# Tuning a minibinder against a Pseudomonas DUF1722 protein

## The starting design

The starting design was a helical minibinder of 94 residues. Its target was a DUF1722 domain-containing protein from Pseudomonas, possibly represented here by a single domain.

Target sequence: MPHSPAKPKIAISAWQQLCQEGLTRRGLTDFHSRYKYLLMAHNPQQYKVLGNLLGNMGDTDPKELGARYFSELMAALKKCATRGTHANVLQHLSGYLKQAISRVDKQEVQHVISQYRQGFVPLVVPLTLLRHHFNQHPDPYIAQQVYLQPHPENLSLRNAIQ

Starting binder sequence: RRRSAREVVERLGARVGLPPENQEFILEAARGPPGRQLFQHAVNIYNADPDEEEPDEADIEHALDGLWDFLLVVAARRPDLRPRAQAAFRALSR

Structure prediction before any mutation:
Amino acid sequence: MPHSPAKPKIAISAWQQLCQEGLTRRGLTDFHSRYKYLLMAHNPQQYKVLGNLLGNMGDTDPKELGARYFSELMAALKKCATRGTHANVLQHLSGYLKQAISRVDKQEVQHVISQYRQGFVPLVVPLTLLRHHFNQHPDPYIAQQVYLQPHPENLSLRNAIQ
Amino acid sequence: RRRSAREVVERLGARVGLPPENQEFILEAARGPPGRQLFQHAVNIYNADPDEEEPDEADIEHALDGLWDFLLVVAARRPDLRPRAQAAFRALSR
């Protein structure tokens, strides 16, 4: 019988695929872009550290930099996200809708995020509302965000907040 | 009232002491396809509530994160601009 739940398998599989394709500066930055909000929810301090690592890489070999990046990313994702860090991520994601949806819809989004922050609704409620609006107003950058993808492991991580 | 991209960059730059040459670079780089959507997102975030005279602190920080992400993308995808993008990134990160 398995004795521990699988840790973030999606991130490991995505990283292995990236390495098989040949690790480049573009590939590493694109990977970071897909995981930035998940990282921001789990470890906002490391979100800044890892972004700075990529932004200041200079002439560092992407393979060497990537090994550091992934090691620190996996360590950062072990920290449980909190209600507060999730609420901050939801607030950031809602900013991408401000020019696309009506004033009434913006007010509803803000209200639901506030309800989540105060503990009145579970995380799935504001997440579902945001996904609804992004489905009606597609954005390529948002579409790639792992944080918004409905996956059992991601849902488990989000629901670990008590 | 919605502020122009130049005004937004100037206001964000003044907030963090970003040199004028880095501000002009951001505006120049934003005219090209890689990262333009991220740049526009940052501008839109800053303009989130046009009825307020100033955006709130959370919107300012979110817009700055957007410019930060924009510069990462430019540095990664535009080798001809990489040194200038990294210089602007370092200046913005202070």
């Amino acid at each position: 019988m398995p004795h521990s739940p699988a840790k973030p398998k999606i991130a490991i599989s995505a990283w292995q695929q990236l390495c098989q394709e040949g690790l480049t500066r573009r590939g590493l930055t694109d990977f970071h872009s897909r995981y930035k909000y998940l990282l921001m929810a789990h470890n906002p301090q490391q979100y800044k550290v890892l972004g700075n690592l990529l932004g200041n890489m200079g002439d560092t070999d992407p393979k060497e930099l990537g090994a550091r990046y992934f090691s620190e990313l996996m360590a950062a994702l072990k920290k449980c996200a909190t209600r507060g860090t999730h609420a901050n991520v939801l607030q950031h994601l809602s900013g991408y809708l401000k020019q696309a949806i009506s004033r009434v819809d913006k007010q509803e989004v803000q209200h639901v995020i506030s309800q989540y922050r105060q503990g009145f609704v579970p995380l799935v409620v504001p997440l579902t509302l945001l996904r609804h609006h992004f489905n009606q107003h597609p954005d390529p950058y948002i579409a790639q965000q792992v944080y918004l993808q409905p996956h059992p492991e991601n849902l488990s991580l989000r629901n670990a907040i008590q | 009232r919605r502020r122009s991209a130049r005004e937004v960059v100037e206001r964000l730059g003044a907030r963090v002491g970003l040199p004028p040459e880095n501000q002009e670079f951001i505006l120049e780089a934003a005219r090209g396809p890689p990262g333009r959507q991220l740049f526009q997102h940052a501008v839109n975030i800053y303009n989130a509530d046009p009825d307020e005279e100033e955006p709130d602190e959370a919107d300012i920080e979110h817009a700055l994160d957007g410019l930060w992400d924009f510069l990462l993308v430019v540095a990664a995808r535009r080798p001809d601009l990489r040194p200038r993008a990294q210089a602007a990134f370092r200046a913005l990160s202070r």

Three binder helices formed most of the interface. Helix 3 lay against target Y96, K98, Q99, D139 and Y141. Helix 4 ran from target H92 past K36 and L54 to R26, and helix 5 reached target R25, N52, G55 and N56.

Nothing was measured in a laboratory: all structures and outcomes were computed predictions. Each candidate was built on the current lead, the best design up to that point, and compared with it.

## D69K

Binder D69, in helix 4, packed against target K36 and formed a salt bridge with it. Under D69K, the interface was predicted to become far weaker, and the mutation was discarded.

The candidate could not be placed reliably on the target, so its contacts were unknown. Reversing the charge probably turned an attraction to K36 into a repulsion.

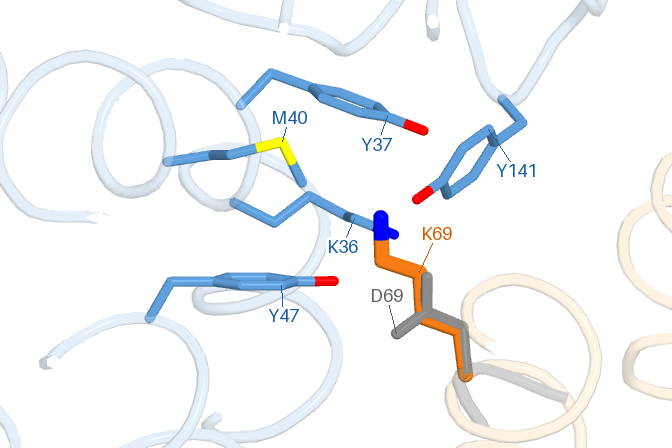
D69K laid onto the earlier design's pose near target K36, Y37 and Y47, with the old side chain gray, the new one orange and target residues blue. The close-ups each come from a single predicted structure, whose polar contacts are dashed; the description keeps to bonds found in a majority of the models.

## N44S and R82D

Binder N44, in helix 3, rested on target Q99, while R82, in helix 5, lay against the like-charged target R25. Relative to the current lead, N44S with R82D made a poorer predicted binder, and neither was kept.

S44 hydrogen-bonded to Q99 and D82 formed a salt bridge with R25, but binder D65 lost its salt bridge to target K48. The new polar pairs may not have repaid the lost packing, though neither mutation could be blamed individually.

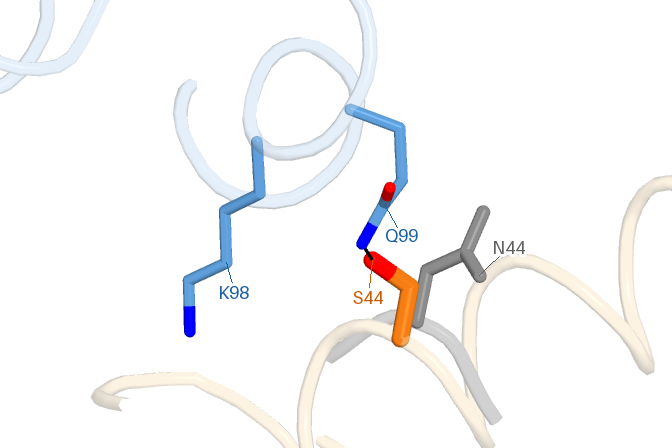
N44S beside target K98 and Q99.

## L72K and R82S

Binder L72, in helix 4, packed on target L54, and R82 lay against target R25. With L72K and R82S, predicted affinity was severely compromised, and the pair was dropped.

K72 touched target G55 instead, S82 made no lasting contact, and the D65 salt bridge disappeared. Placing a charge at a hydrophobic contact was a plausible cost, although losing the R82 packing could also have contributed.

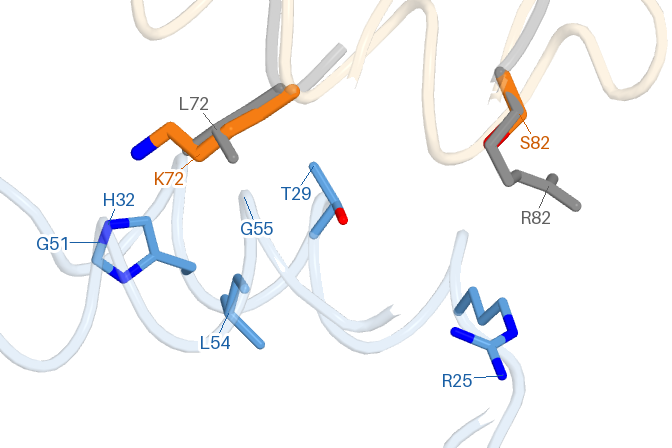
L72K and R82S near target R25, L54 and G55.

## W68Y

Binder W68, in helix 4, spread across target Y47, K48, G51 and N52. The W68Y variant was predicted to bind about as well as the current lead, which stayed in place.

Y68 held no consistent contact. The D65 salt bridge and the hydrogen bond from binder R90 to target N56 also vanished. The tryptophan apparently contributed less than its broad footprint suggested.

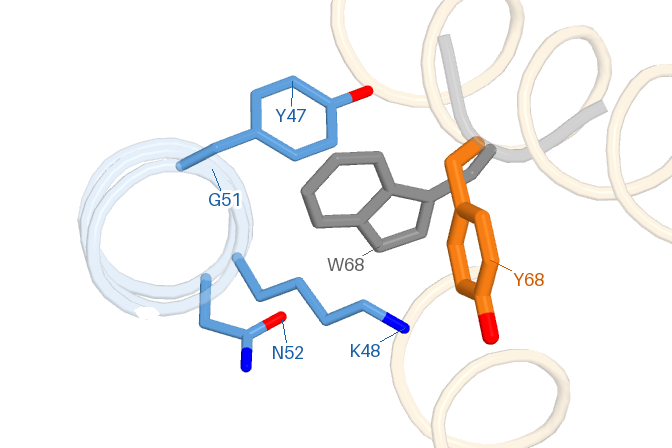
W68Y facing target Y47, K48, G51 and N52.

## A48L

Binder A48, in helix 3, sat against target K98. The A48L variant's predicted affinity decreased, so alanine remained.

L48 touched target G95 and Q99 as well as K98, so the contacts alone did not explain the decline. Leucine may have crowded a spot where the helices approached closely.

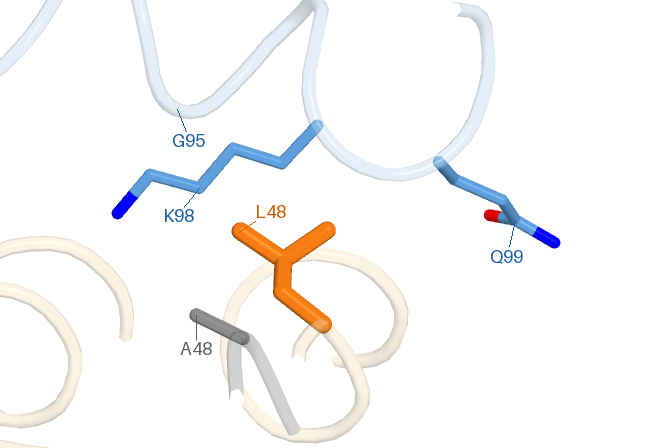
A48L against target G95, K98 and Q99.

## R2L

Binder R2, in the N-terminal loop, hydrogen-bonded to target Q99. Carrying R2L, the modelled complex appeared as stable as the current lead, and the mutation was not adopted.

L2 only grazed Q99, and the D65 salt bridge was again absent. Neither polar contact seemed essential, as is common where water competes for exposed side chains.

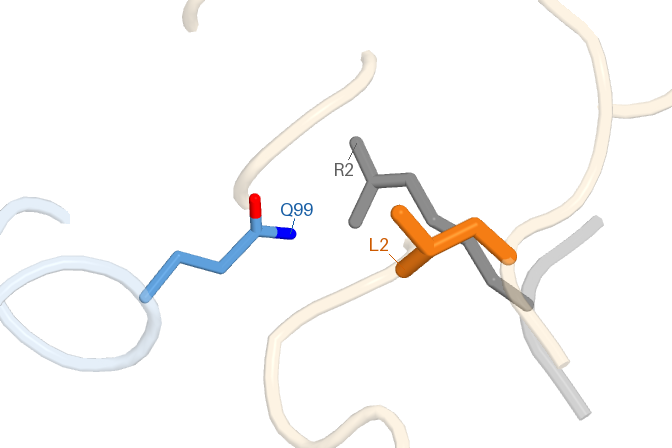
R2L near target Q99.

## W68N and A76Q

In binder helix 4, W68 covered target Y47, K48, G51 and N52, and A76 touched target T29. Under W68N and A76Q, the predicted interface became neither stronger nor weaker, and the current lead stood.

N68 made no persistent contact, while Q76 leaned on target R26. Binder H62 gained a hydrogen bond to target Y96, binder R90 packed on target N56, and the D65 salt bridge was lost. Position 68 again looked tolerant, although opposing effects could have cancelled.

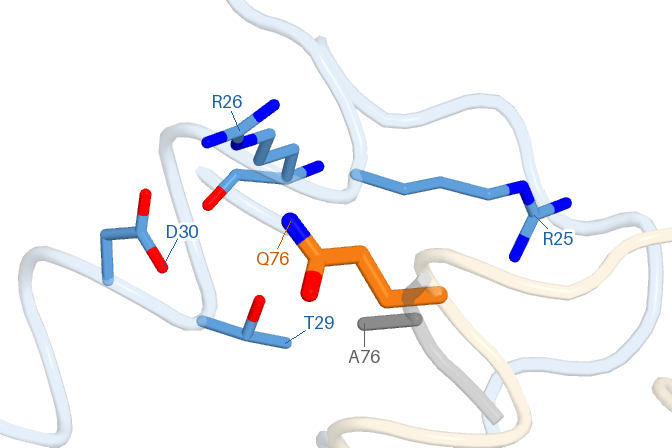
A76Q near target R25, R26, T29 and D30.

## L72I and R77F

Binder L72 packed on target L54. Further along helix 4, R77 lay against the like-charged target R26 and formed a salt bridge with target D30. Together, L72I and R77F made a poorer predicted binder than the current lead and were set aside.

I72 touched target G51 and L54, while F77 stayed against R26 but could not pair with D30. The lost charge or the differently branched isoleucine might have been responsible.

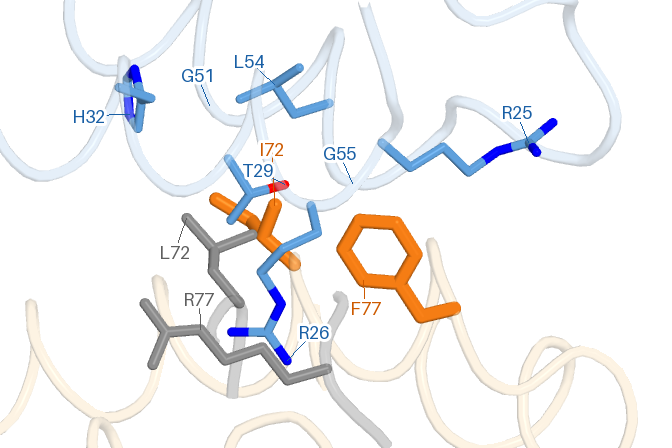
L72I and R77F near target R26, G51 and L54.

## N44H and R82D

Binder N44 rested on target Q99, and R82 on target R25. With N44H and R82D, predicted affinity was compromised, and both were rejected.

H44 made a backbone hydrogen bond with Q99, and D82 again paired with R25. Every candidate replacing R82 had fared worse, hinting that its packing mattered more than the nearby like charge, but each had carried a second mutation.

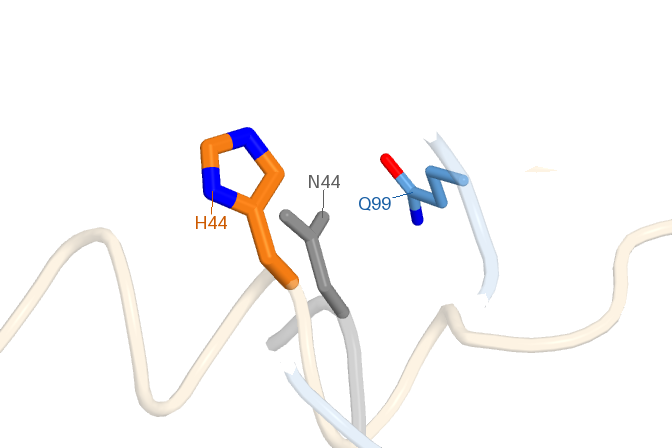
N44H beside target Q99.

## A58I and A75I

Binder A58 and A75, toward opposite ends of helix 4, had no regular contact with the target. The A58I and A75I variant was predicted to bind better and became the current lead.

I58 reached target Q91, I75 settled on target G55, and binder H62 gained a hydrogen bond to target Y96. The larger nonpolar side chains probably filled gaps that alanine left open, including one over a glycine, which has no side chain. Their separate contributions were unresolved.

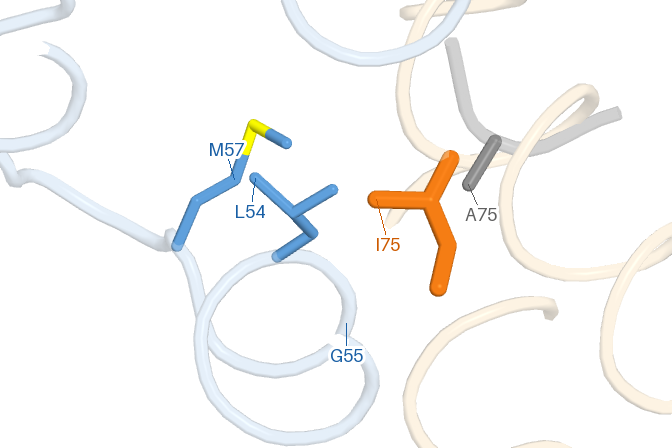
A75I beside target L54, G55 and M57.

## N44D

In the new lead, binder N44 packed on target Q99 and made a backbone hydrogen bond with it. The N44D variant's predicted affinity was maintained, and asparagine was retained.

D44 kept the hydrogen bond but not the packing. Binder Q37 and D69 gained hydrogen bonds to target D139 and Y47, respectively, while R90 lost its bond to target N56. Aspartate, close to asparagine in shape, may have preserved the local geometry.

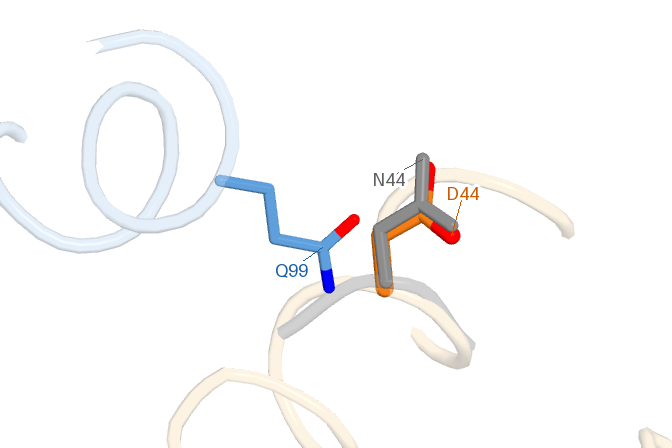
N44D beside target Q99.

## Q37N and N44H

In helix 3, binder Q37 brushed target D139 and P140, while N44 packed on and bonded to target Q99. Carrying Q37N and N44H, the modelled complex appeared less stable than the current lead, so neither was carried forward.

N37 no longer held any contact, whereas H44 both packed on Q99 and hydrogen-bonded to it. Binder D69 gained its bond to target Y47, but binder H41 lost its packing on target Y141. That loss may have mattered, although the mutation responsible was not isolated.

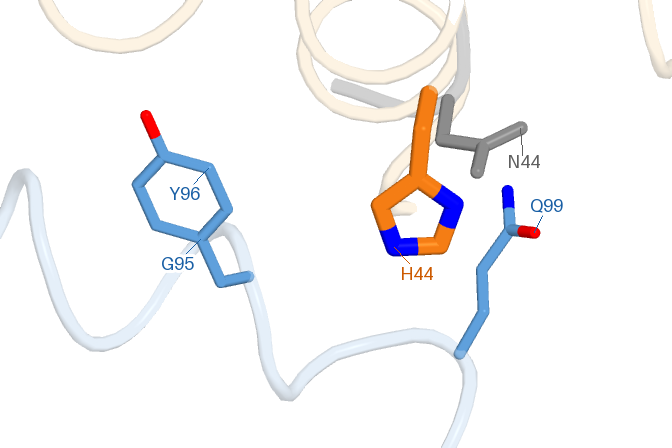
N44H near target G95, Y96 and Q99.

## A76L

Binder A76 touched only target T29. Under A76L, the interface was predicted to become stronger, and this candidate took over as the current lead.

L76 packed on target T29, L54 and G58. Binder I45 gained packing on target G95, D49 a salt bridge to target K98, and D69 a hydrogen bond to target Y47. The N44 packing, the H62 bond to Y96 and the R77 salt bridge to D30 were lost. Leucine probably filled a nonpolar hollow, which the polar glutamine tried earlier had not occupied in the same way.

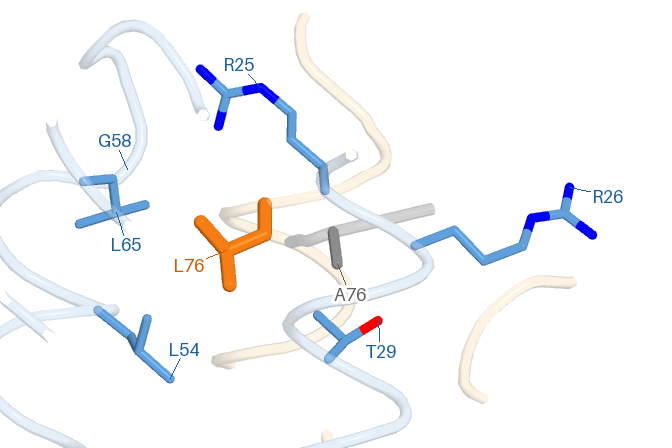
A76L among target T29, L54 and G58.

## H62T and R90M

Binder H62, in helix 4, hydrogen-bonded to target Y37 and the backbone of target H92, and packed on H92 and Y96. Binder R90, in helix 5, scarcely reached target N56. H62T with R90M made a better predicted binder than the current lead and replaced it.

T62 kept only the Y96 packing, and M90 had no stable contact. Binder A48 gained a backbone-to-backbone hydrogen bond with target Q99, D49 packed on target K98, and D51 formed a salt bridge with target K106. Meanwhile, H41 left Y96, A48 left K98, and N44 lost its bond to Q99. The smaller threonine may have let helix 3 and its following loop resettle, but R90M could not be ruled out.

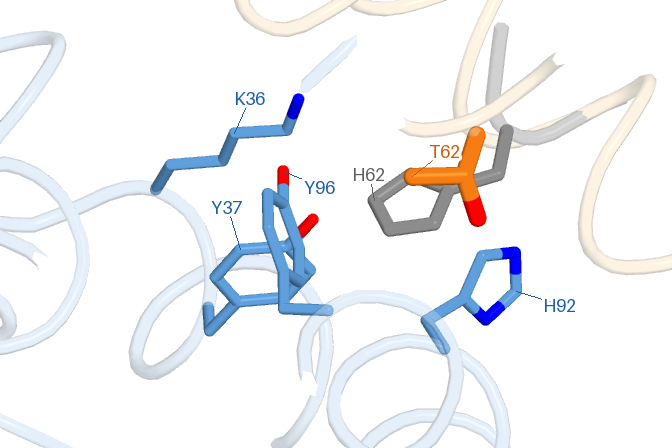
H62T near target Y37, H92 and Y96.

## I58A and R77E

Binder I58 packed on target Q91 and H92, and R77 on target R25, R26 and T29. With I58A and R77E, predicted affinity was greatly compromised, and the current lead was kept.

A58 touched only Q91. E77 packed on R26 and formed a salt bridge with it, but left R25 and T29. The contacts just gained by binder A48, D49 and D51 disappeared, and the earlier ones of H41, N44 and A48 returned. Lost packing at either end of helix 4 probably outweighed the new charge pair.

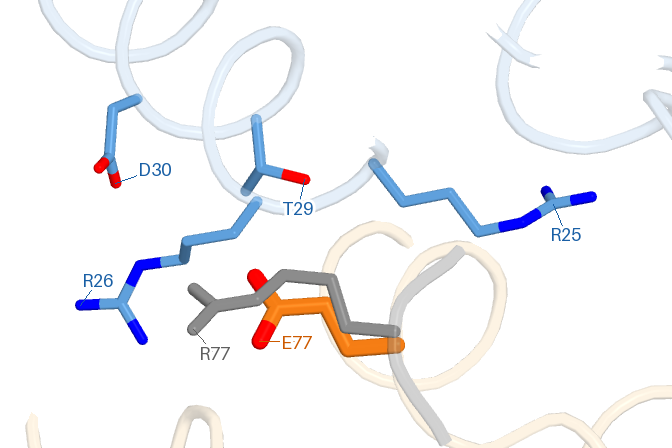
R77E near target R25, R26, T29 and D30.

## The final design

The best design carried A58I, H62T, A75I, A76L and R90M. Its interface was modelled with confidence, and it was predicted to bind far better than the starting design.

Final binder sequence: RRRSAREVVERLGARVGLPPENQEFILEAARGPPGRQLFQHAVNIYNADPDEEEPDEIDIETALDGLWDFLLVVILRRPDLRPRAQAAFMALSR

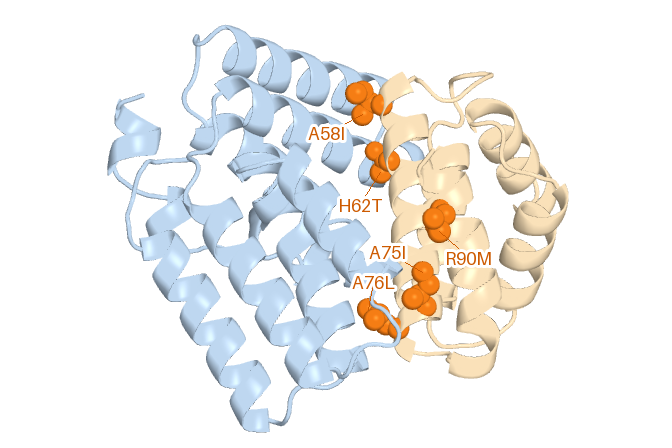
The final complex, with the target pale blue, the binder pale orange and side chains that differ from the start as orange spheres.

## What this target wants from a binder

The predictions favored nonpolar packing along binder helix 4: L72, I75 and L76 over the target patch formed by T29, G51, L54, G55 and G58, and I58 against target Q91 and H92. Of these, only L76 was tested alone. They also favored an acid at binder position 69, facing target K36.

In the final model, binder L38, H41, I45 and T62 packed around target Y96 and Y141, and F89 covered target N52 and G55. Binder D49, D51, D56 and D59 met the basic target cluster of K98, R103 and K106. A small residue suited binder position 48, while positions 2 and 68 seemed tolerant, and position 44 accepted aspartate.

The predictions argued against lysine at binder position 69 and leucine at 48. Less certainly, because the mutations came in pairs, they disfavored histidine at 44 and replacing L72, R77 or R82. Candidates that traded those arginines for salt bridges to target R25 or R26 all fared worse, so an apparent charge clash was a poor reason to give up existing packing.